# A nanobody against Brenneria glucosamine kinase

A tyrosine in a loop between helices is the landmark of this site on glucosamine kinase from an unclassified Brenneria. The sequence used here may be one domain of the protein.

Target sequence: MKCVLKDMPIDADQPFDEARESGLCQQLWPGQSRFMIVTGGFTRVLYWHDGKLACRGGECFPIGNPASLSRLGLWAIQEMLQAVENIMPLSPLSESLFAHFNNSIEQVIDWSKQARPEDYTRQAKRLLARPYDVLSMQLLRRCAGELNELLSHPPVSRPDTVWLSGELAAACFPYLDPGGRAP

Starting nanobody (VHH): QVQLVESGGGLVQAGGSLRLSCAASGRTFSLLSLGWFRQAPGKERDIVAAINAEDGYTYYADSVKGRFTISRDNAKNTVYLQMNSLKPEDTAVYYCNAPPTSTSISLLEGSWGQGTQVTVSS

Here is the predicted structure of the unmutated complex.
Amino acid sequence: MKCVLKDMPIDADQPFDEARESGLCQQLWPGQSRFMIVTGGFTRVLYWHDGKLACRGGECFPIGNPASLSRLGLWAIQEMLQAVENIMPLSPLSESLFAHFNNSIEQVIDWSKQARPEDYTRQAKRLLARPYDVLSMQLLRRCAGELNELLSHPPVSRPDTVWLSGELAAACFPYLDPGGRAP
Amino acid sequence: QVQLVESGGGLVQAGGSLRLSCAASGRTFSLLSLGWFRQAPGKERDIVAAINAEDGYTYYADSVKGRFTISRDNAKNTVYLQMNSLKPEDTAVYYCNAPPTSTSISLLEGSWGQGTQVTVSS
Repeated sequence: MKCVLKDMPIDADQPFDEARESGLCQQLWPGQSRFMIVTGGFTRVLYWHDGKLACRGGECFPIGNPASLSRLGLWAIQEMLQAVENIMPLSPLSESLFAHFNNSIEQVIDWSKQARPEDYTRQAKRLLARPYDVLSMQLLRRCAGELNELLSHPPVSRPDTVWLSGELAAACFPYLDPGGRAP
Repeated sequence: QVQLVESGGGLVQAGGSLRLSCAASGRTFSLLSLGWFRQAPGKERDIVAAINAEDGYTYYADSVKGRFTISRDNAKNTVYLQMNSLKPEDTAVYYCNAPPTSTSISLLEGSWGQGTQVTVSS
């Protein structure tokens, strides 16, 4: 199964909306099939087939929502906090993240008590602005691992191509399994 | 669409130097973070050096620190990798890659090129 990056008009920074997204698929691909993973704050696997849209993922952050910006942001805060607590060197990304909380562990903790998935997505956007920071690369490899897992469960018809969409998919693309990428 | 083209590879004796070029087409070049990766036969593709657009941060793998230098020429839409003191273990196909940002995703479909071969003889 071949992975192709495509720019699609589905906003994965918003939760899945079946009526809206089914309507878009009907407008764009009437009478066709599409296997898609739309990445963002609420990453979801979509299968458009015979006028019906099946959806998996994009819910239950933090225990769910694999391969998402919200989960990536959670990991970035976790890794930064661990480095601070263990008095380890911070990468430039980690320094920037900690500075956002006035270099205060207490402020990170207080923020986390009310943080929503969108708040973690905002932190992940800071990571994406620094894709080659050592922490960014570590976490993007981890995120690509989750994306590979989603790709390992295709629909029964086993489509030849999966469309990957979103800035997170693009950032993970170098780290996806070689057999799943375009030459 | 933005395309990345690697060049500058070749055969060189150990201790020698090469300069690789990654030329980009398009007007958004200054917004691109760019990485050089390499893949030796039977090994996985590994990052070698990179430059982040956001803050100009440069990254070097431990195996190349002090020997390789990444630089950017925005006027020529080109990122260079100056490779000095080359060793046989540097032998690989070298690729440049620009992981898309939200503003560049439509420009960088399938962001790996063919690569450029570097062979270092002992």

That tyrosine is the target's Tyr132, and the starting binder meets it with its framework and all three binding loops, CDR1, CDR2 and CDR3. Numbering is sequential along each chain, without an antibody scheme. All structures and outcomes here are predictions from models, untested by experiment. Each variant is made from the best design so far, the incumbent, and compared with it.

## The surroundings of the target's Tyr132

G35S, in CDR1, is predicted to impair binding severely. The binder's Gly35 hydrogen-bonds to the target's Tyr132 through its backbone, and the serine variant cannot be placed reliably on the target. Serine has the same backbone groups, so the likely problem is that even a small side chain crowds this close approach.

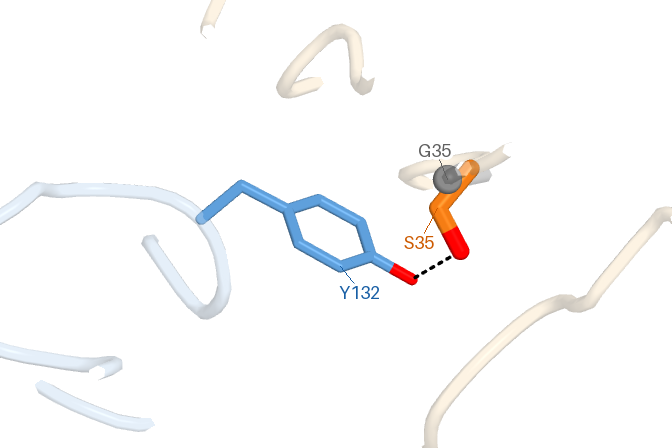
G35S beside the target's Tyr132, with the old side chain in gray, the new one in orange and target residues in blue. Dashes in these pictures mark polar contacts in a single prediction; the discussion ignores those that don't recur across predictions.

With N52G, in CDR2, computed binding goes down sharply. The binder's Asn52 rests against the target's Arg130 and Tyr132 and hydrogen-bonds to the tyrosine's backbone. Glycine has no side chain for either role, which may be why no dependable bound arrangement emerges.

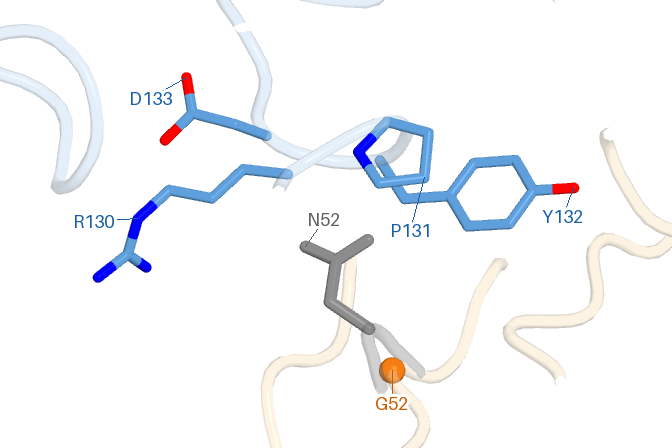
N52G beside the target loop from Arg130 to Asp133.

N52D also brings a large fall in computed binding, again leaving the binder's placement uncertain. Aspartate keeps the shape of asparagine but cannot donate a side-chain hydrogen bond, and it puts negative charge near the target's Asp133. Together, the glycine and aspartate variants suggest that the amide itself matters.

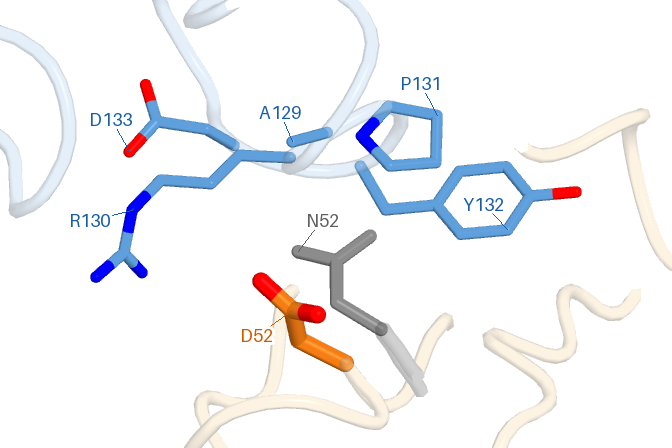
N52D with the target's Arg130, Tyr132 and Asp133.

P99W, in CDR3, is predicted to impair binding. The binder's Pro99 lies against the target's Pro131 and Tyr132, whereas the tryptophan variant yields no trustworthy complex. Excess bulk and the loss of proline's backbone restraint are both plausible causes. The starting design remains the incumbent.

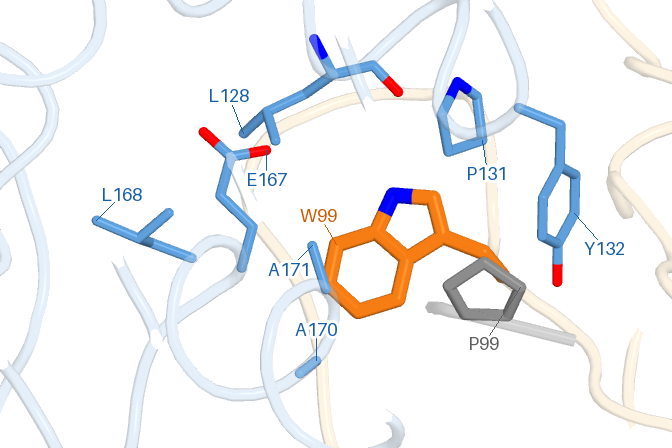
P99W laid onto the earlier design's pose, among target residues including Pro131, Tyr132, Glu167 and Ala171.

Computed binding goes up with L34I/P100T, which becomes the incumbent. The binder's residue 34, in CDR1, only grazes the target's Tyr132 before and after. In CDR3, Thr100 makes lighter contact with the target's Ala170 than proline does. Elsewhere, the binder's Pro99 gains contact with the target's Ala171, and its Arg45 no longer sits near the target's like-charged Arg181. Better seating and less repulsion could explain the gain, but neither mutation can be credited alone.

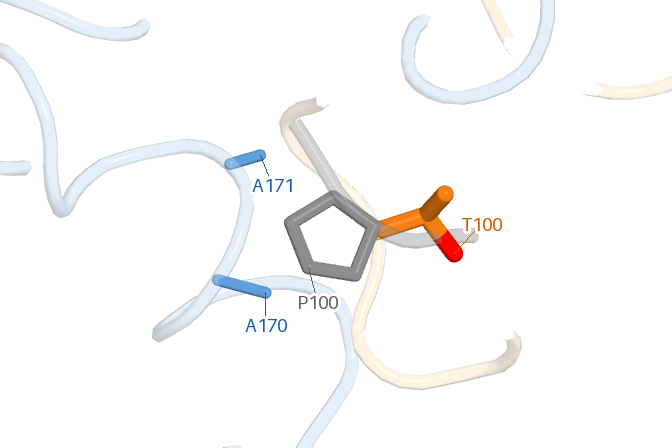
P100T next to the target's Ala170 and Ala171.

## The CDR2 face

A50G is predicted to improve binding and is carried forward. The methyl group of the binder's Ala50 presses on the target's Tyr132, while glycine hardly reaches it. A contact is not always a benefit: removing this one may let the tyrosine settle more comfortably among its other partners.

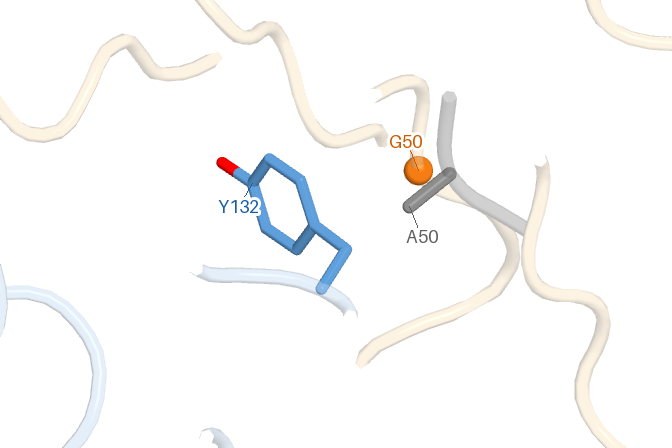
A50G beside the target's Tyr132.

G50I sends computed binding steeply down. In place of glycine's faint contact with the target's Tyr132, there is no reliable model of the complex. Glycine, alanine and isoleucine fare progressively worse at this position, which suggests that the tyrosine needs the space.

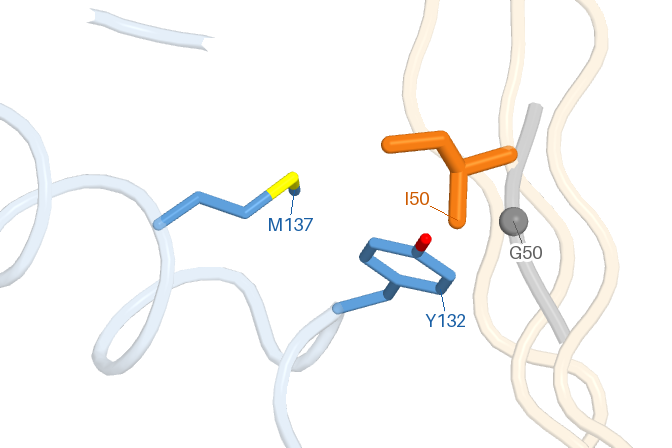
G50I with the target's Tyr132 and Met137.

Y57V leaves computed binding about the same and is not kept. The binder's Tyr57 touches the target's Pro92 and Tyr132, and valine retains only the Pro92 contact. The aromatic ring's extra reach appears to add little.

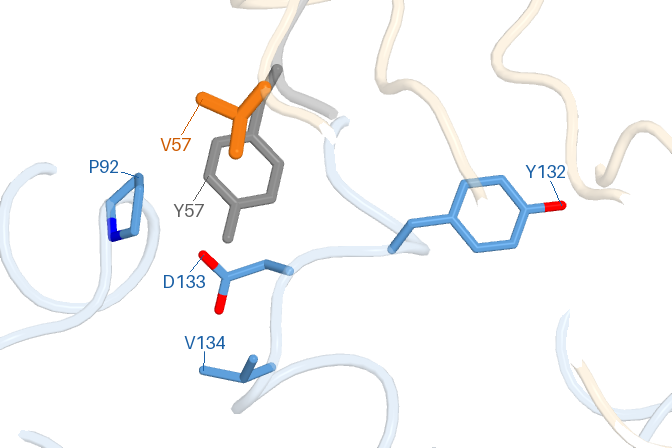
Y57V near the target's Pro92, Tyr132, Asp133 and Val134.

The pair I34M/G50A is predicted to impair binding. The binder's Met34, like isoleucine, merely brushes the target's Tyr132, while Ala50 returns a methyl group to the tyrosine's side. The earlier A50G result makes this reversal a likely contributor, although methionine's effect is not isolated.

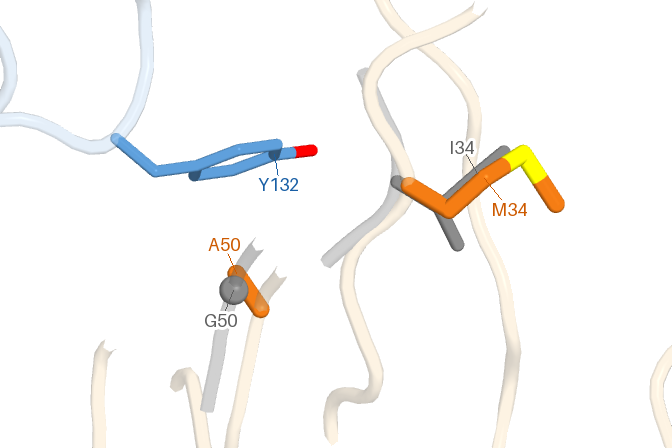
I34M/G50A around the target's Tyr132.

Computed binding goes down with Y59R/T101N. The binder's Tyr59 lies against the target's Tyr132 and Met137; arginine keeps Met137 but exchanges Tyr132 for Val134. In CDR3, residue 101 has only marginal contact with the target's Glu167 in either form. A charged side chain may suit the largely hydrophobic patch facing position 59 less well than an aromatic ring, but either mutation could be responsible. The incumbent remains L34I/A50G/P100T.

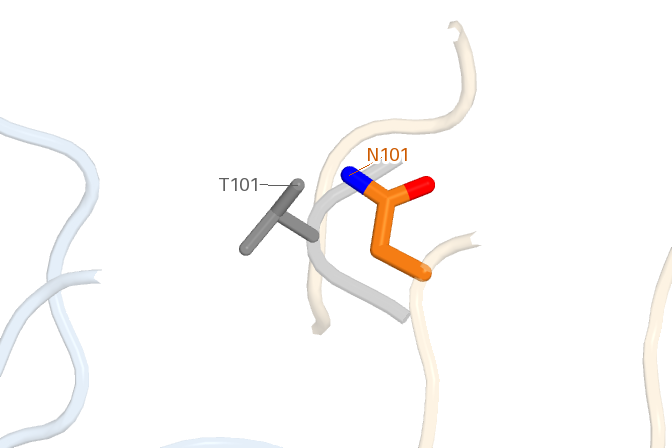
T101N, with the old binder laid onto the new pose and no target residue near enough to draw.

## CDR3 and the neighbouring target surface

S106Y makes no appreciable difference to predicted binding and is set aside. The binder's Ser106 has no consistent partner, whereas tyrosine reaches the target's Lys6 and Asp7. Contact with these charged residues may return too little to offset displacing the water around them.

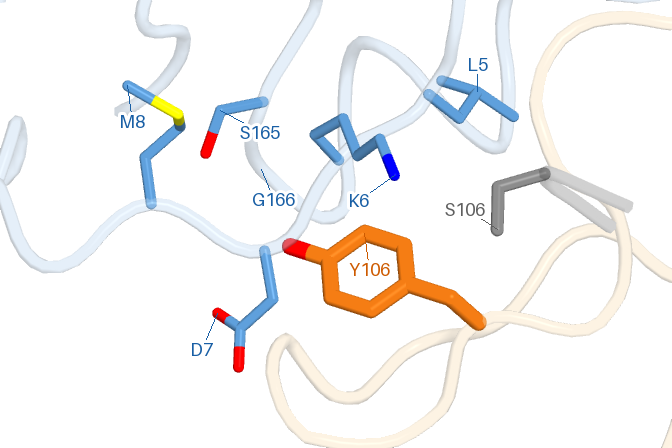
S106Y near target residues including Lys6 and Asp7, with the old binder laid onto the new pose.

With N97F, computed binding goes up, and this variant becomes the incumbent. The binder's residue 97 keeps its backbone hydrogen bond to the target's Tyr132, and the new ring meets Phe173 and Pro174 on a target helix. The binder's framework Phe37 also regains a contact with Tyr132 seen in the starting design. The gain plausibly comes from covering hydrophobic surface while preserving the hydrogen bond.

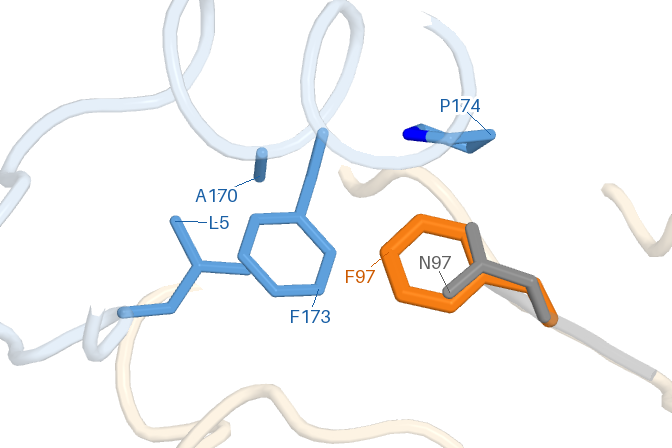
N97F with the target's Leu5, Ala170, Phe173 and Pro174.

Predicted binding holds roughly level with T101V, so threonine stays. In the incumbent, the binder's Thr101 contacts the target's Leu128 and Ala129, while the similarly sized valine finds no lasting partner. Neither those contacts nor the hydroxyl seems essential.

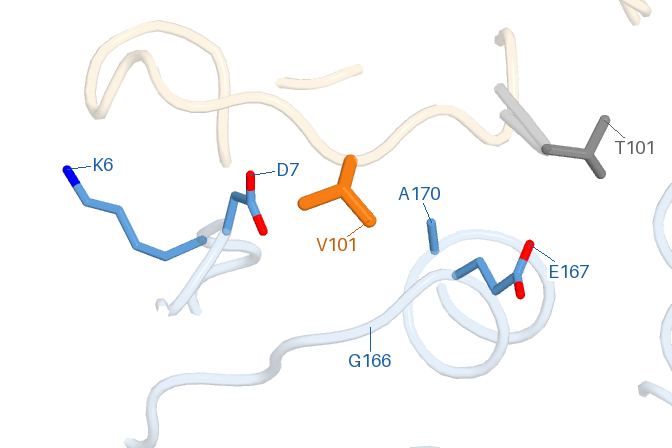
T101V with the target's Lys6, Asp7, Gly166, Glu167 and Ala170, the old binder laid onto the new pose.

G110S leaves computed binding essentially unchanged and is not adopted. The binder's Gly110 skims the target's Phe173 and Ala182, and serine makes no persistent contact. There is apparently little to lose in such glancing interactions.

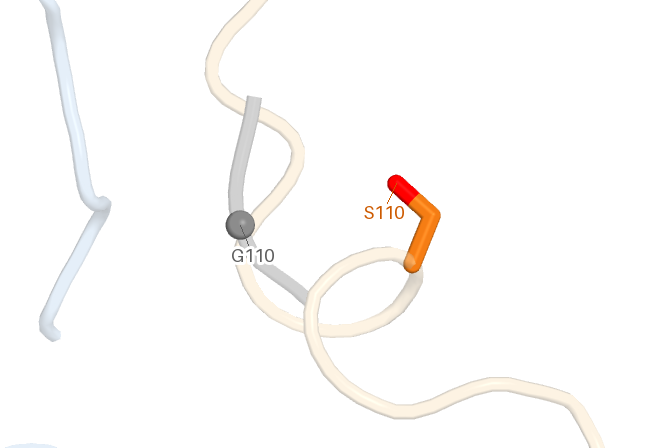
G110S, with the old binder laid onto the new pose and no target residue within drawing range.

D55Q/G110W is predicted to impair binding greatly. In CDR2, neutral Gln55 loses the salt bridge that the binder's Asp55 forms with the target's Arg130. In CDR3, Trp110 comes to rest on the target's Phe173. The binder also shifts: its Ile47 gains contact with the target's Tyr175, but its Phe37 leaves the target's Tyr132 and Pro174, and its Asp46 loses a salt bridge to the target's Arg141. The missing charge, the added bulk or both could drive this rearrangement, and neither mutation is kept.

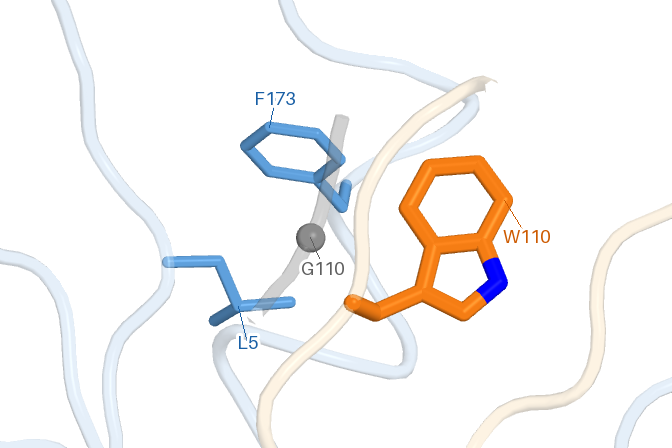
G110W beside the target's Leu5 and Phe173.

## The interface as a whole

The best design overall carries L34I/A50G/N97F/P100T. Its predicted binding is far better than that of the starting nanobody, and its interface is modelled with confidence.

Final sequence: QVQLVESGGGLVQAGGSLRLSCAASGRTFSLLSIGWFRQAPGKERDIVAGINAEDGYTYYADSVKGRFTISRDNAKNTVYLQMNSLKPEDTAVYYCFAPTTSTSISLLEGSWGQGTQVTVSS

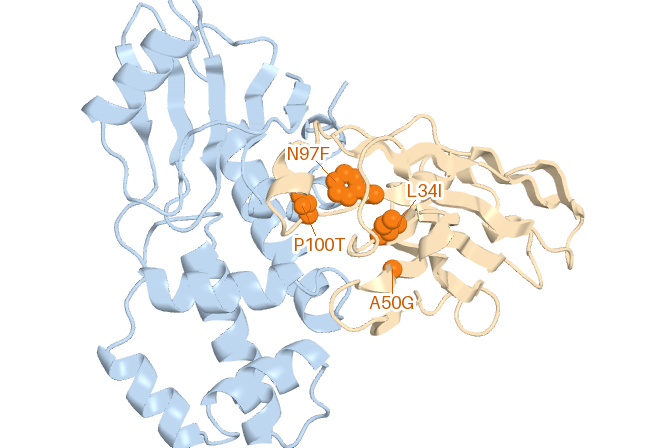
The final complex, with the target in pale blue, the binder in pale orange and side chains that differ from the start as orange spheres.

The predictions favor a binder that encloses the target's Tyr132 without crowding it. On the binder, that means glycine at 35 and 50, asparagine at 52 for its hydrogen bond to the target backbone, and a compact proline at 99. Phenylalanine at 97 extends the interface onto the target's Phe173 and Pro174. The binder's Ile34 and Thr100 are supported as a pair.

Around this core, the binder's Phe37, Ile47 and Tyr59 supply hydrophobic contact, and its acidic Asp46 and Asp55 pair with the target's Arg141 and Arg130, respectively. These are reasonable to retain, although no variant isolates their contributions. Binder positions 57, 101, 106 and 110 each tolerate the single mutation tried, without a clear gain.

The predictions argue against adding side-chain bulk at 35 or 50, replacing the amide at 52, and placing tryptophan at 99. They also disfavor Y59R/T101N and, more strongly, D55Q/G110W as combinations.